# Nanobody mutants against a Leucobacter BLUF domain-containing protein

## The starting design

The starting design was a 125-residue nanobody that lay against its target, a BLUF domain-containing protein from Leucobacter, using both its framework and its CDR loops. All structures and binding changes were computed by structure prediction, and none was measured.

Target: MSLPEGALRSLVYSSEAVTRFYQDDLDQLLVQARQHNQSVDITGILLYKNDQFIQFLEGPPEAVDALMETIRRDVRHTNVRILIDELTLERQFDEWTMGYHPMKNQTSAALPGFRDSFADIAESPDALTTGRAAKELALWFRVRAAKRNEVAA

Starting design: QVQLVESGGGLVQAGGSLRLSCAASGSTFGIYLMGWYRQAPGKQRELVAAINSDGGTGYADSVKGRFTISRGNAKNTVYLQMNSLSVEDTAVYYCAAEDLSDDDSGFIWRTGQYWGQGTQVTVSS

A model of the two together, with the target as the first chain:
Amino acid sequence: MSLPEGALRSLVYSSEAVTRFYQDDLDQLLVQARQHNQSVDITGILLYKNDQFIQFLEGPPEAVDALMETIRRDVRHTNVRILIDELTLERQFDEWTMGYHPMKNQTSAALPGFRDSFADIAESPDALTTGRAAKELALWFRVRAAKRNEVAA
Amino acid sequence: QVQLVESGGGLVQAGGSLRLSCAASGSTFGIYLMGWYRQAPGKQRELVAAINSDGGTGYADSVKGRFTISRGNAKNTVYLQMNSLSVEDTAVYYCAAEDLSDDDSGFIWRTGQYWGQGTQVTVSS
């Protein structure tokens, strides 16, 4: 059975910035990403904390493949690791050509058993842990971003 | 300066239902985002459901279709209706909230702006 019309690739990767990104660097990256993604029907979000990128991409499979080739060759980061690569029929980030929300360094939580999802992705080799953490970050971004009443550029 | 108090936990048979409540008190103006986390024994905590002040909701895949989050008309209470419960839903359930005036979205994932003490849900087979 061929893929349904409108099937989407949903991909999440992590990587490490070669040199620290400051807000001006992130602003430039976001402008380029939003312009490109709109032209090829890609939506997603970008997170950056402690020199670590986590990016969620959704779109036509060929468009996502082409973008990932560009991303892997980008000399501004290294250690690109695919955390999730799935086919789906629905977008999680339909409102954003590339959503972004600044992330703050946090003091460790005192509650036992709570984990930092961003740290789990950066530090754990276990695919179940990193996959759960990525899905948790996506859920919070979607619900939290709605309070700002912002739309993707 | 905001206190969150969960209630409604307890023991229920598999296939049953429970309704959790989270009441917020104190300086609650500006709370925008509220939600529920859970932690089973020996497991990582996980985000279960969240609701914003406009009524937008989100659910973890493991509970989608079975759980429903809603906000009371007084805006200081959120509910989690849990249907078709199974043993895997056994956990301590925590309420969390984020202040609208806080521009830093990073708090919710680990430390949240405000947290409750938790309520135990136990599903027996």

Numbering is sequential along each chain, and residues belong to the binder unless assigned to the target. Leu33, Tyr37, Leu47, Ala50 and Trp109 gathered around target Trp140, while Arg45, Tyr94 and Trp115 rested against target Phe114. Arg45 and Arg110 formed salt bridges with target Glu136 and Asp116, respectively.

## I108M, W109Y, R110K

Introducing I108M, W109Y and R110K into CDR3 gave looser predicted binding. Ile108 had lacked a stable contact, whereas Trp109 had covered target Met103, Leu137 and Trp140. Lysine kept the charge of Arg110 but may have paired less well with target Asp116. The mutant could not be placed reliably, so its contacts were unknown.

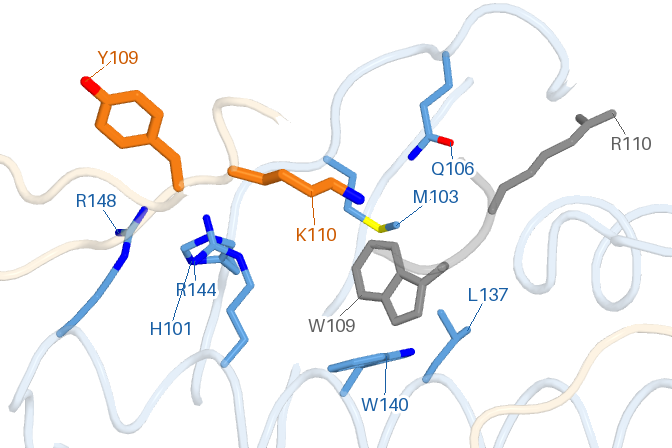
W109Y and R110K on the earlier pose near target Met103, Leu137 and Trp140, with old side chains gray, new ones orange and target residues blue. Here and below, any dashes link polar atoms that lie close in one sampled model; some don't hold up in repeat predictions, and the text doesn't count them.

## N52M, D103Y, R110W

The N52M, D103Y and R110W changes seemed to hurt modelled binding badly. Asn52 in CDR2 had only grazed the target, and Asp103 in CDR3 had no regular partner. No dependable pose emerged, but tryptophan could not have kept the salt bridge to target Asp116, a plausible cost.

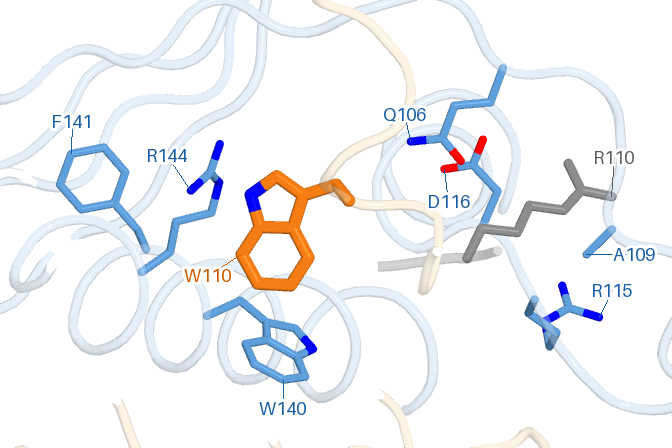
R110W on the earlier pose near target Arg115 and Asp116.

## A50I, W109L, R110I

With A50I, W109L and R110I in place, the binder was predicted to underperform the starting design. Its placement was uncertain. Isoleucine may have crowded the spot where Ala50 of CDR2 met target Trp140 and Val143, and position 110 again lost its charge.

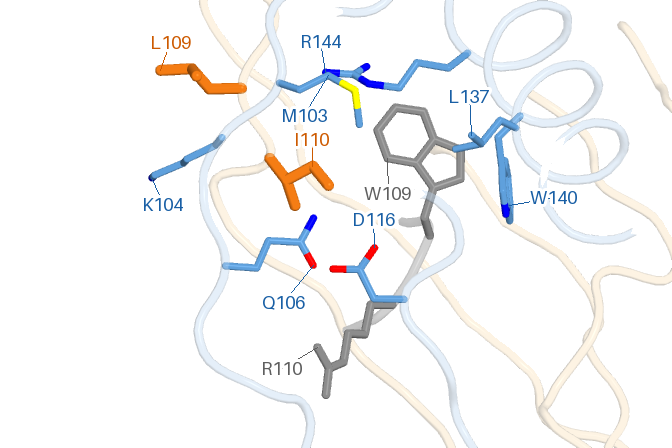
R110I and W109L on the earlier pose near target Asp116, Leu137 and Trp140.

## L100P, W109E, T111F

Once L100P, W109E and T111F entered CDR3, the predicted interaction strengthened greatly, and this mutant became the current lead. In a shifted pose, Glu109 still lay against target Leu137 and Trp140 and gained a salt bridge to target Lys49, despite the like charge of target Asp116 nearby. Thr111 had skimmed target Gln106, whereas Phe111 met target Trp140, perhaps replacing the packing that Leu33 and Tyr37 lost there. Position 100 remained without a stable contact, although proline may have stiffened the loop. Asp103 also gained bonds to target His101 and Arg144. No mutation could be credited alone.

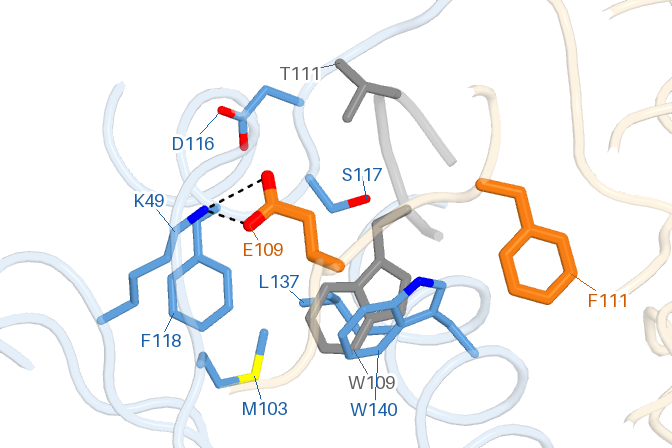
W109E and T111F with target Lys49, Asp116, Leu137 and Trp140.

## L33G, E109R, G112A

Adding L33G, E109R and G112A gave much looser computed binding than the current lead. Gly33 in CDR1 gave up leucine's contact with target Arg144. Arg109 lost the bridge to target Lys49 and, like Ala112, settled against target Phe114 as the pose moved. The charge reversal may have helped displace the loop.

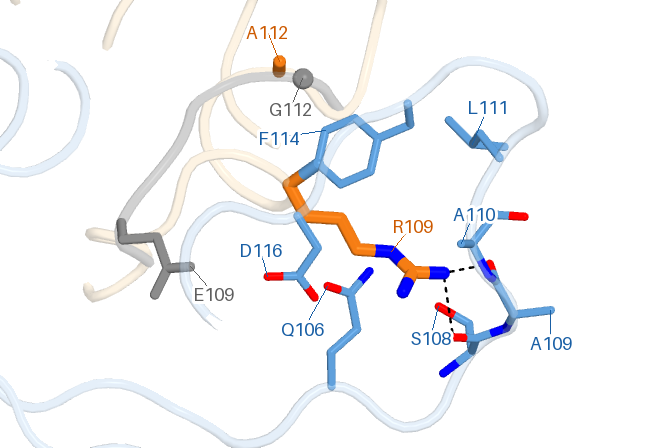
E109R and G112A near target Ala109 and Phe114, with the old binder laid onto the new pose.

## D103N, F107P, E109G

The CDR3 mutations D103N, F107P and E109G appeared to hurt predicted binding. Phe107 had nestled among target His101, Trp140, Phe141, Arg144 and Ala145, pairing its backbone with target Pro102 and Lys104. Proline, which lacks both an aromatic ring and a backbone NH, met only target Gln106. The salt bridges of Asp103 and Glu109 also disappeared.

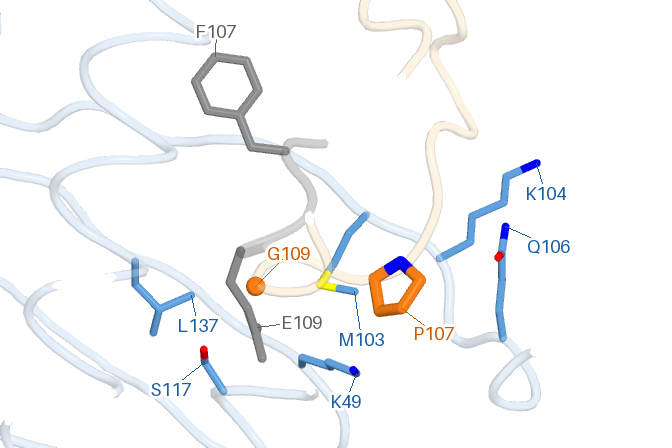
F107P and E109G near target Lys49, Gln106 and Leu137, with the old binder laid onto the new pose.

## G58M, I108E, G112F

With G58M, I108E and G112F, the binder was expected to fall far below the current lead. Its pose was unresolved. Ile108 had leaned on target Lys104 and Gln106, where glutamate may have packed poorly. Both glycines had only brushed the target and perhaps left little room for bulky replacements.

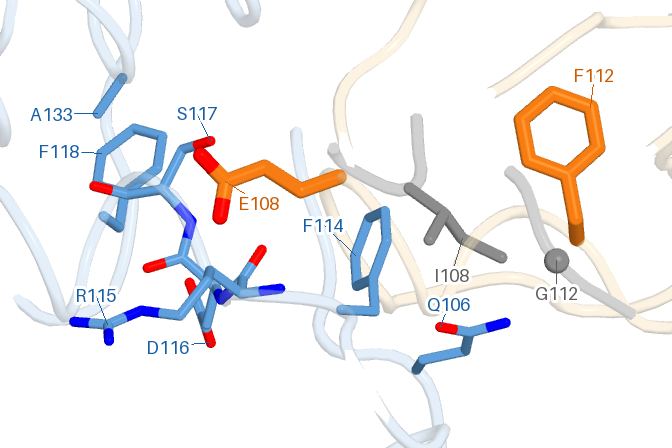
I108E and G112F on the earlier pose near target Gln106, Phe114 and Asp116.

## S105D, I108F, E109F

After S105D, I108F and E109F were introduced, the modelled interaction weakened. Phe109 reached a hydrophobic patch including target Met103, Leu137 and Phe141, but forfeited the salt bridge. Asp105 lost serine's hydrogen bond to target Lys104, and Phe108 traded packing for a backbone hydrogen bond to target Arg144. The added hydrophobic contact apparently did not repay these losses.

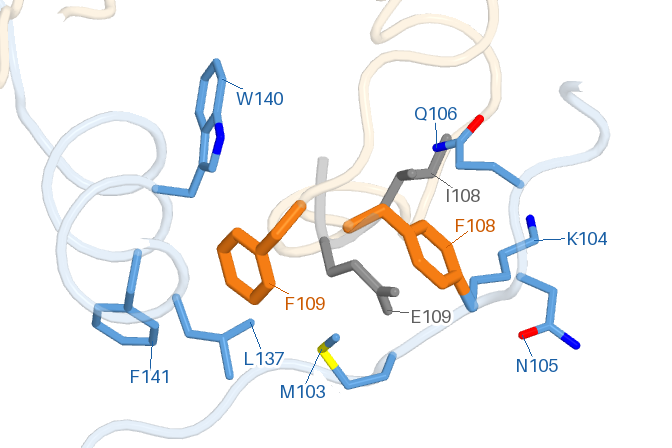
E109F and I108F with target Met103, Leu137, Trp140 and Phe141.

## G56I, I108P, E109G

Introducing G56I, I108P and E109G loosened predicted binding. Ile56 extended CDR2 onto target Ala146, Lys147 and Arg148, and Pro108 moved to target Met103, Phe118 and Leu137. However, Gly109 held no lasting contact and Phe107 lost its backbone bond to target Pro102, suggesting a poorer CDR3 fit.

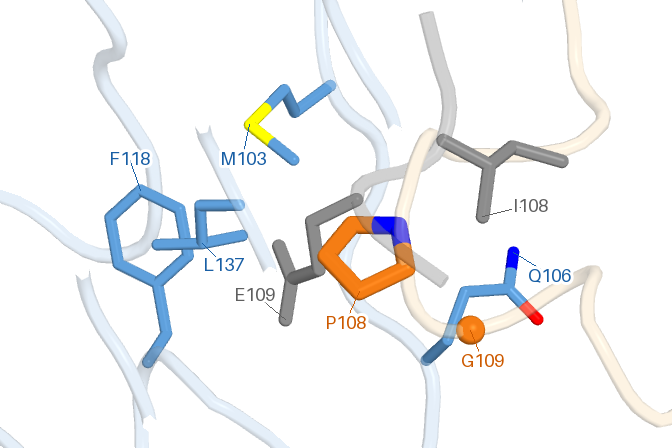
I108P and E109G near target Met103, Phe118 and Leu137, with the old binder laid onto the new pose.

## D103Y, D104A, G112T

The D103Y, D104A and G112T changes seemed to harm computed binding severely. No trustworthy pose was obtained. Asp104 and Gly112 had made only glancing contacts, so removing the salt bridge between Asp103 and target Arg144 was the most visible possible cause.

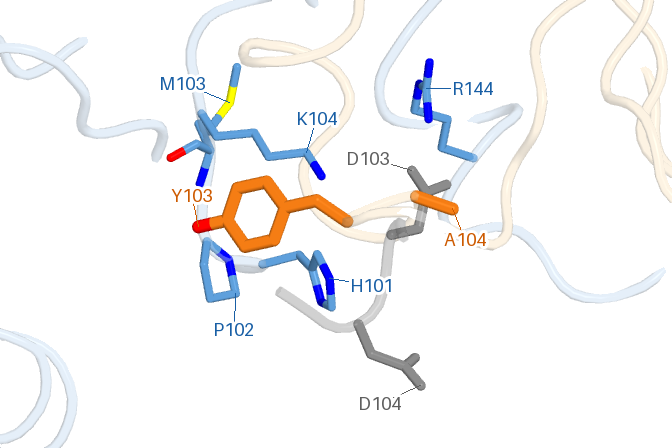
D103Y and D104A on the earlier pose near target His101 and Arg144.

## N52R, D102E, D104S

With N52R, D102E and D104S in place, the binder was predicted to outbind the current lead, which it replaced. Asn52 had hydrogen-bonded to the backbone of target Val143. The longer Arg52 lay across that residue and bonded to the backbones of target Arg142 and Ala145, plausibly because arginine suits the exposed carbonyls at a helix end. Glu102 lost aspartate's salt bridge to target Lys104, and Ser104 had no stable partner. Glu98 took over from Asp103 in pairing with target Arg144. The three mutations were not tested separately.

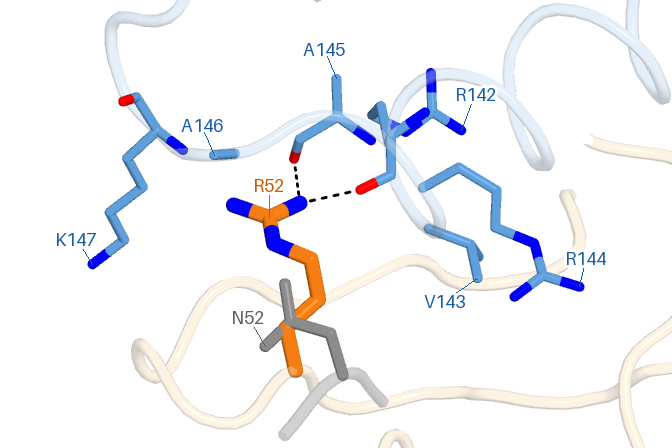
N52R with target Arg142, Val143 and Ala145.

## E98D, D103N, S105G

Once E98D, D103N and S105G were made in CDR3, the predicted interaction weakened sharply. Asp98 kept the salt bridge to target Arg144, and the other two positions stayed marginal. Glu109 lost a backbone bond to target Arg115, but the contacts did not explain so large a decline.

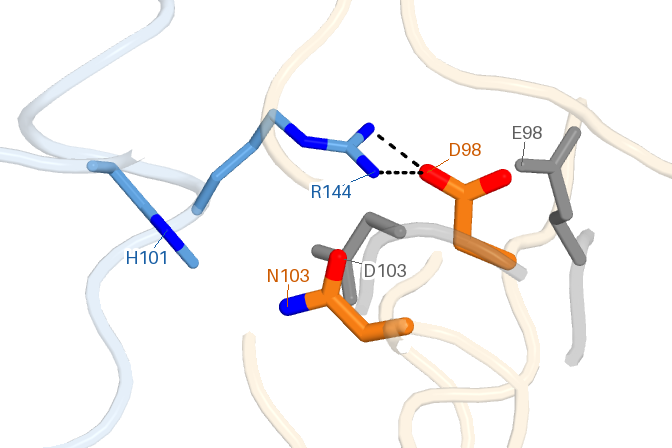
D103N and E98D with target His101 and Arg144.

## D54N, G55A, I108L

Adding D54N, G55A and I108L gave far looser modelled binding. Both CDR2 positions remained peripheral, although nearby Arg52 lost its bond to target Ala145. Leu108 stayed on target Lys104 and Gln106, left target Phe114 and gained a backbone bond to target Trp140. These modest differences left the size of the drop unexplained.

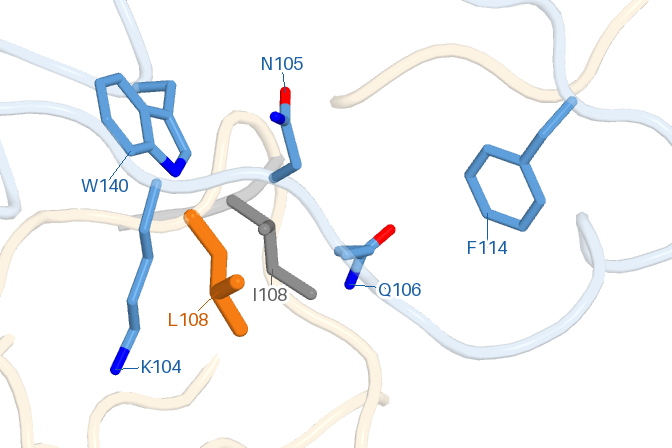
I108L with target Lys104, Gln106, Phe114 and Trp140.

## T57I, D103L, S105Y

The T57I, D103L and S105Y mutations appeared to hurt predicted binding greatly. The original polar residues had scarcely reached the target, and their larger replacements gained no firm hold. The pose shifted and framework Asp61 lost its salt bridge to target Lys135, suggesting an indirect effect.

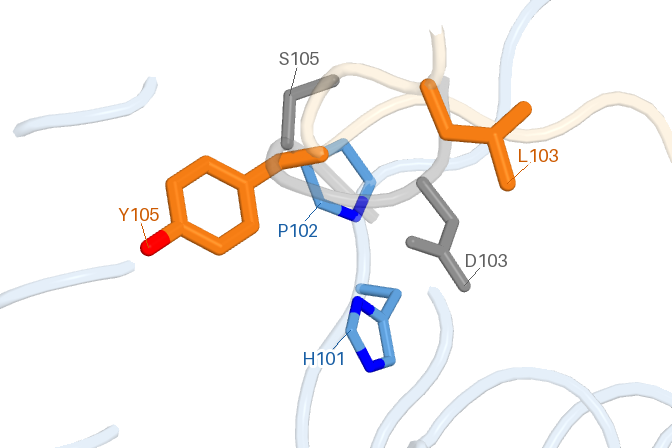
S105Y and D103L near target His101 and Pro102, with the old binder laid onto the new pose.

## L33M, G56E, E109A

Carrying L33M, G56E and E109A, the binder was predicted to trail the current lead by a wide margin. It could not be positioned with confidence. Leu33 had touched target Val143, and Gly56 had no consistent partner. Glu109 had lain along target Leu137 and Trp140 and hydrogen-bonded to target Ser117, a role that the short, nonpolar alanine probably could not fill.

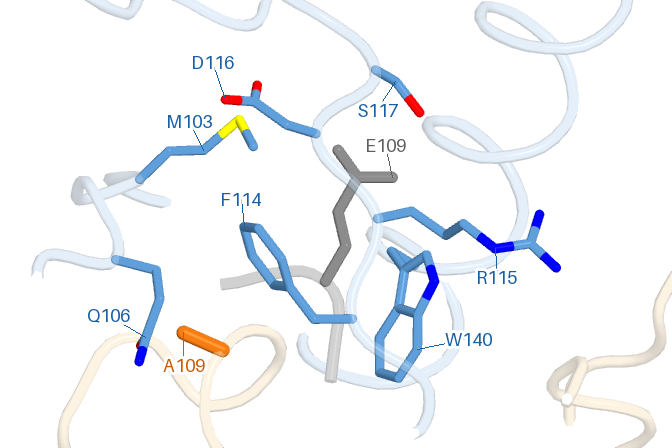
E109A on the earlier pose near target Arg115, Ser117 and Trp140.

## The final design: N52R, L100P, D102E, D104S, W109E, T111F

The best design combined L100P, W109E and T111F with N52R, D102E and D104S. Its predicted binding was far better than that of the start, and its interface was modelled with moderate confidence.

Final design: QVQLVESGGGLVQAGGSLRLSCAASGSTFGIYLMGWYRQAPGKQRELVAAIRSDGGTGYADSVKGRFTISRGNAKNTVYLQMNSLSVEDTAVYYCAAEDPSEDSSGFIERFGQYWGQGTQVTVSS

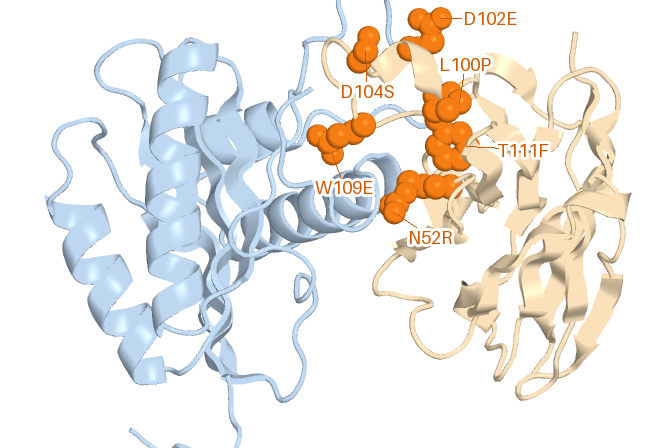
The final complex, with the target pale blue, the binder pale orange and side chains that differ from the start as orange spheres.

## What the predictions favored

Because mutations always came in groups, preferences at single positions remained inferences. The predictions favored a CDR3 with aromatic Phe107 and Phe111 against target Trp140, branched Ile108 against target Lys104, Gln106 and Phe114, and Arg110 along the target loop from Leu111 to Phe114. At position 109 they favored glutamate, which combined packing with polar bonds; mutants exchanging it for arginine, glycine, phenylalanine or alanine all fared worse.

Around this core, nonpolar Leu33, Leu47 and Ala50 covered the target helix bearing Leu139, Trp140 and Val143, and Arg52 donated hydrogen bonds near its end. Acidic Asp61 and Glu98 paired with target Lys135 and Arg144.

The predictions disfavored combinations that enlarged Gly112 or replaced Leu33, Asp103, Ser105, Ile108 or Arg110, even conservatively. They also disfavored extra hydrophobic contact gained at the expense of CDR3's hydrogen bonds and salt bridges.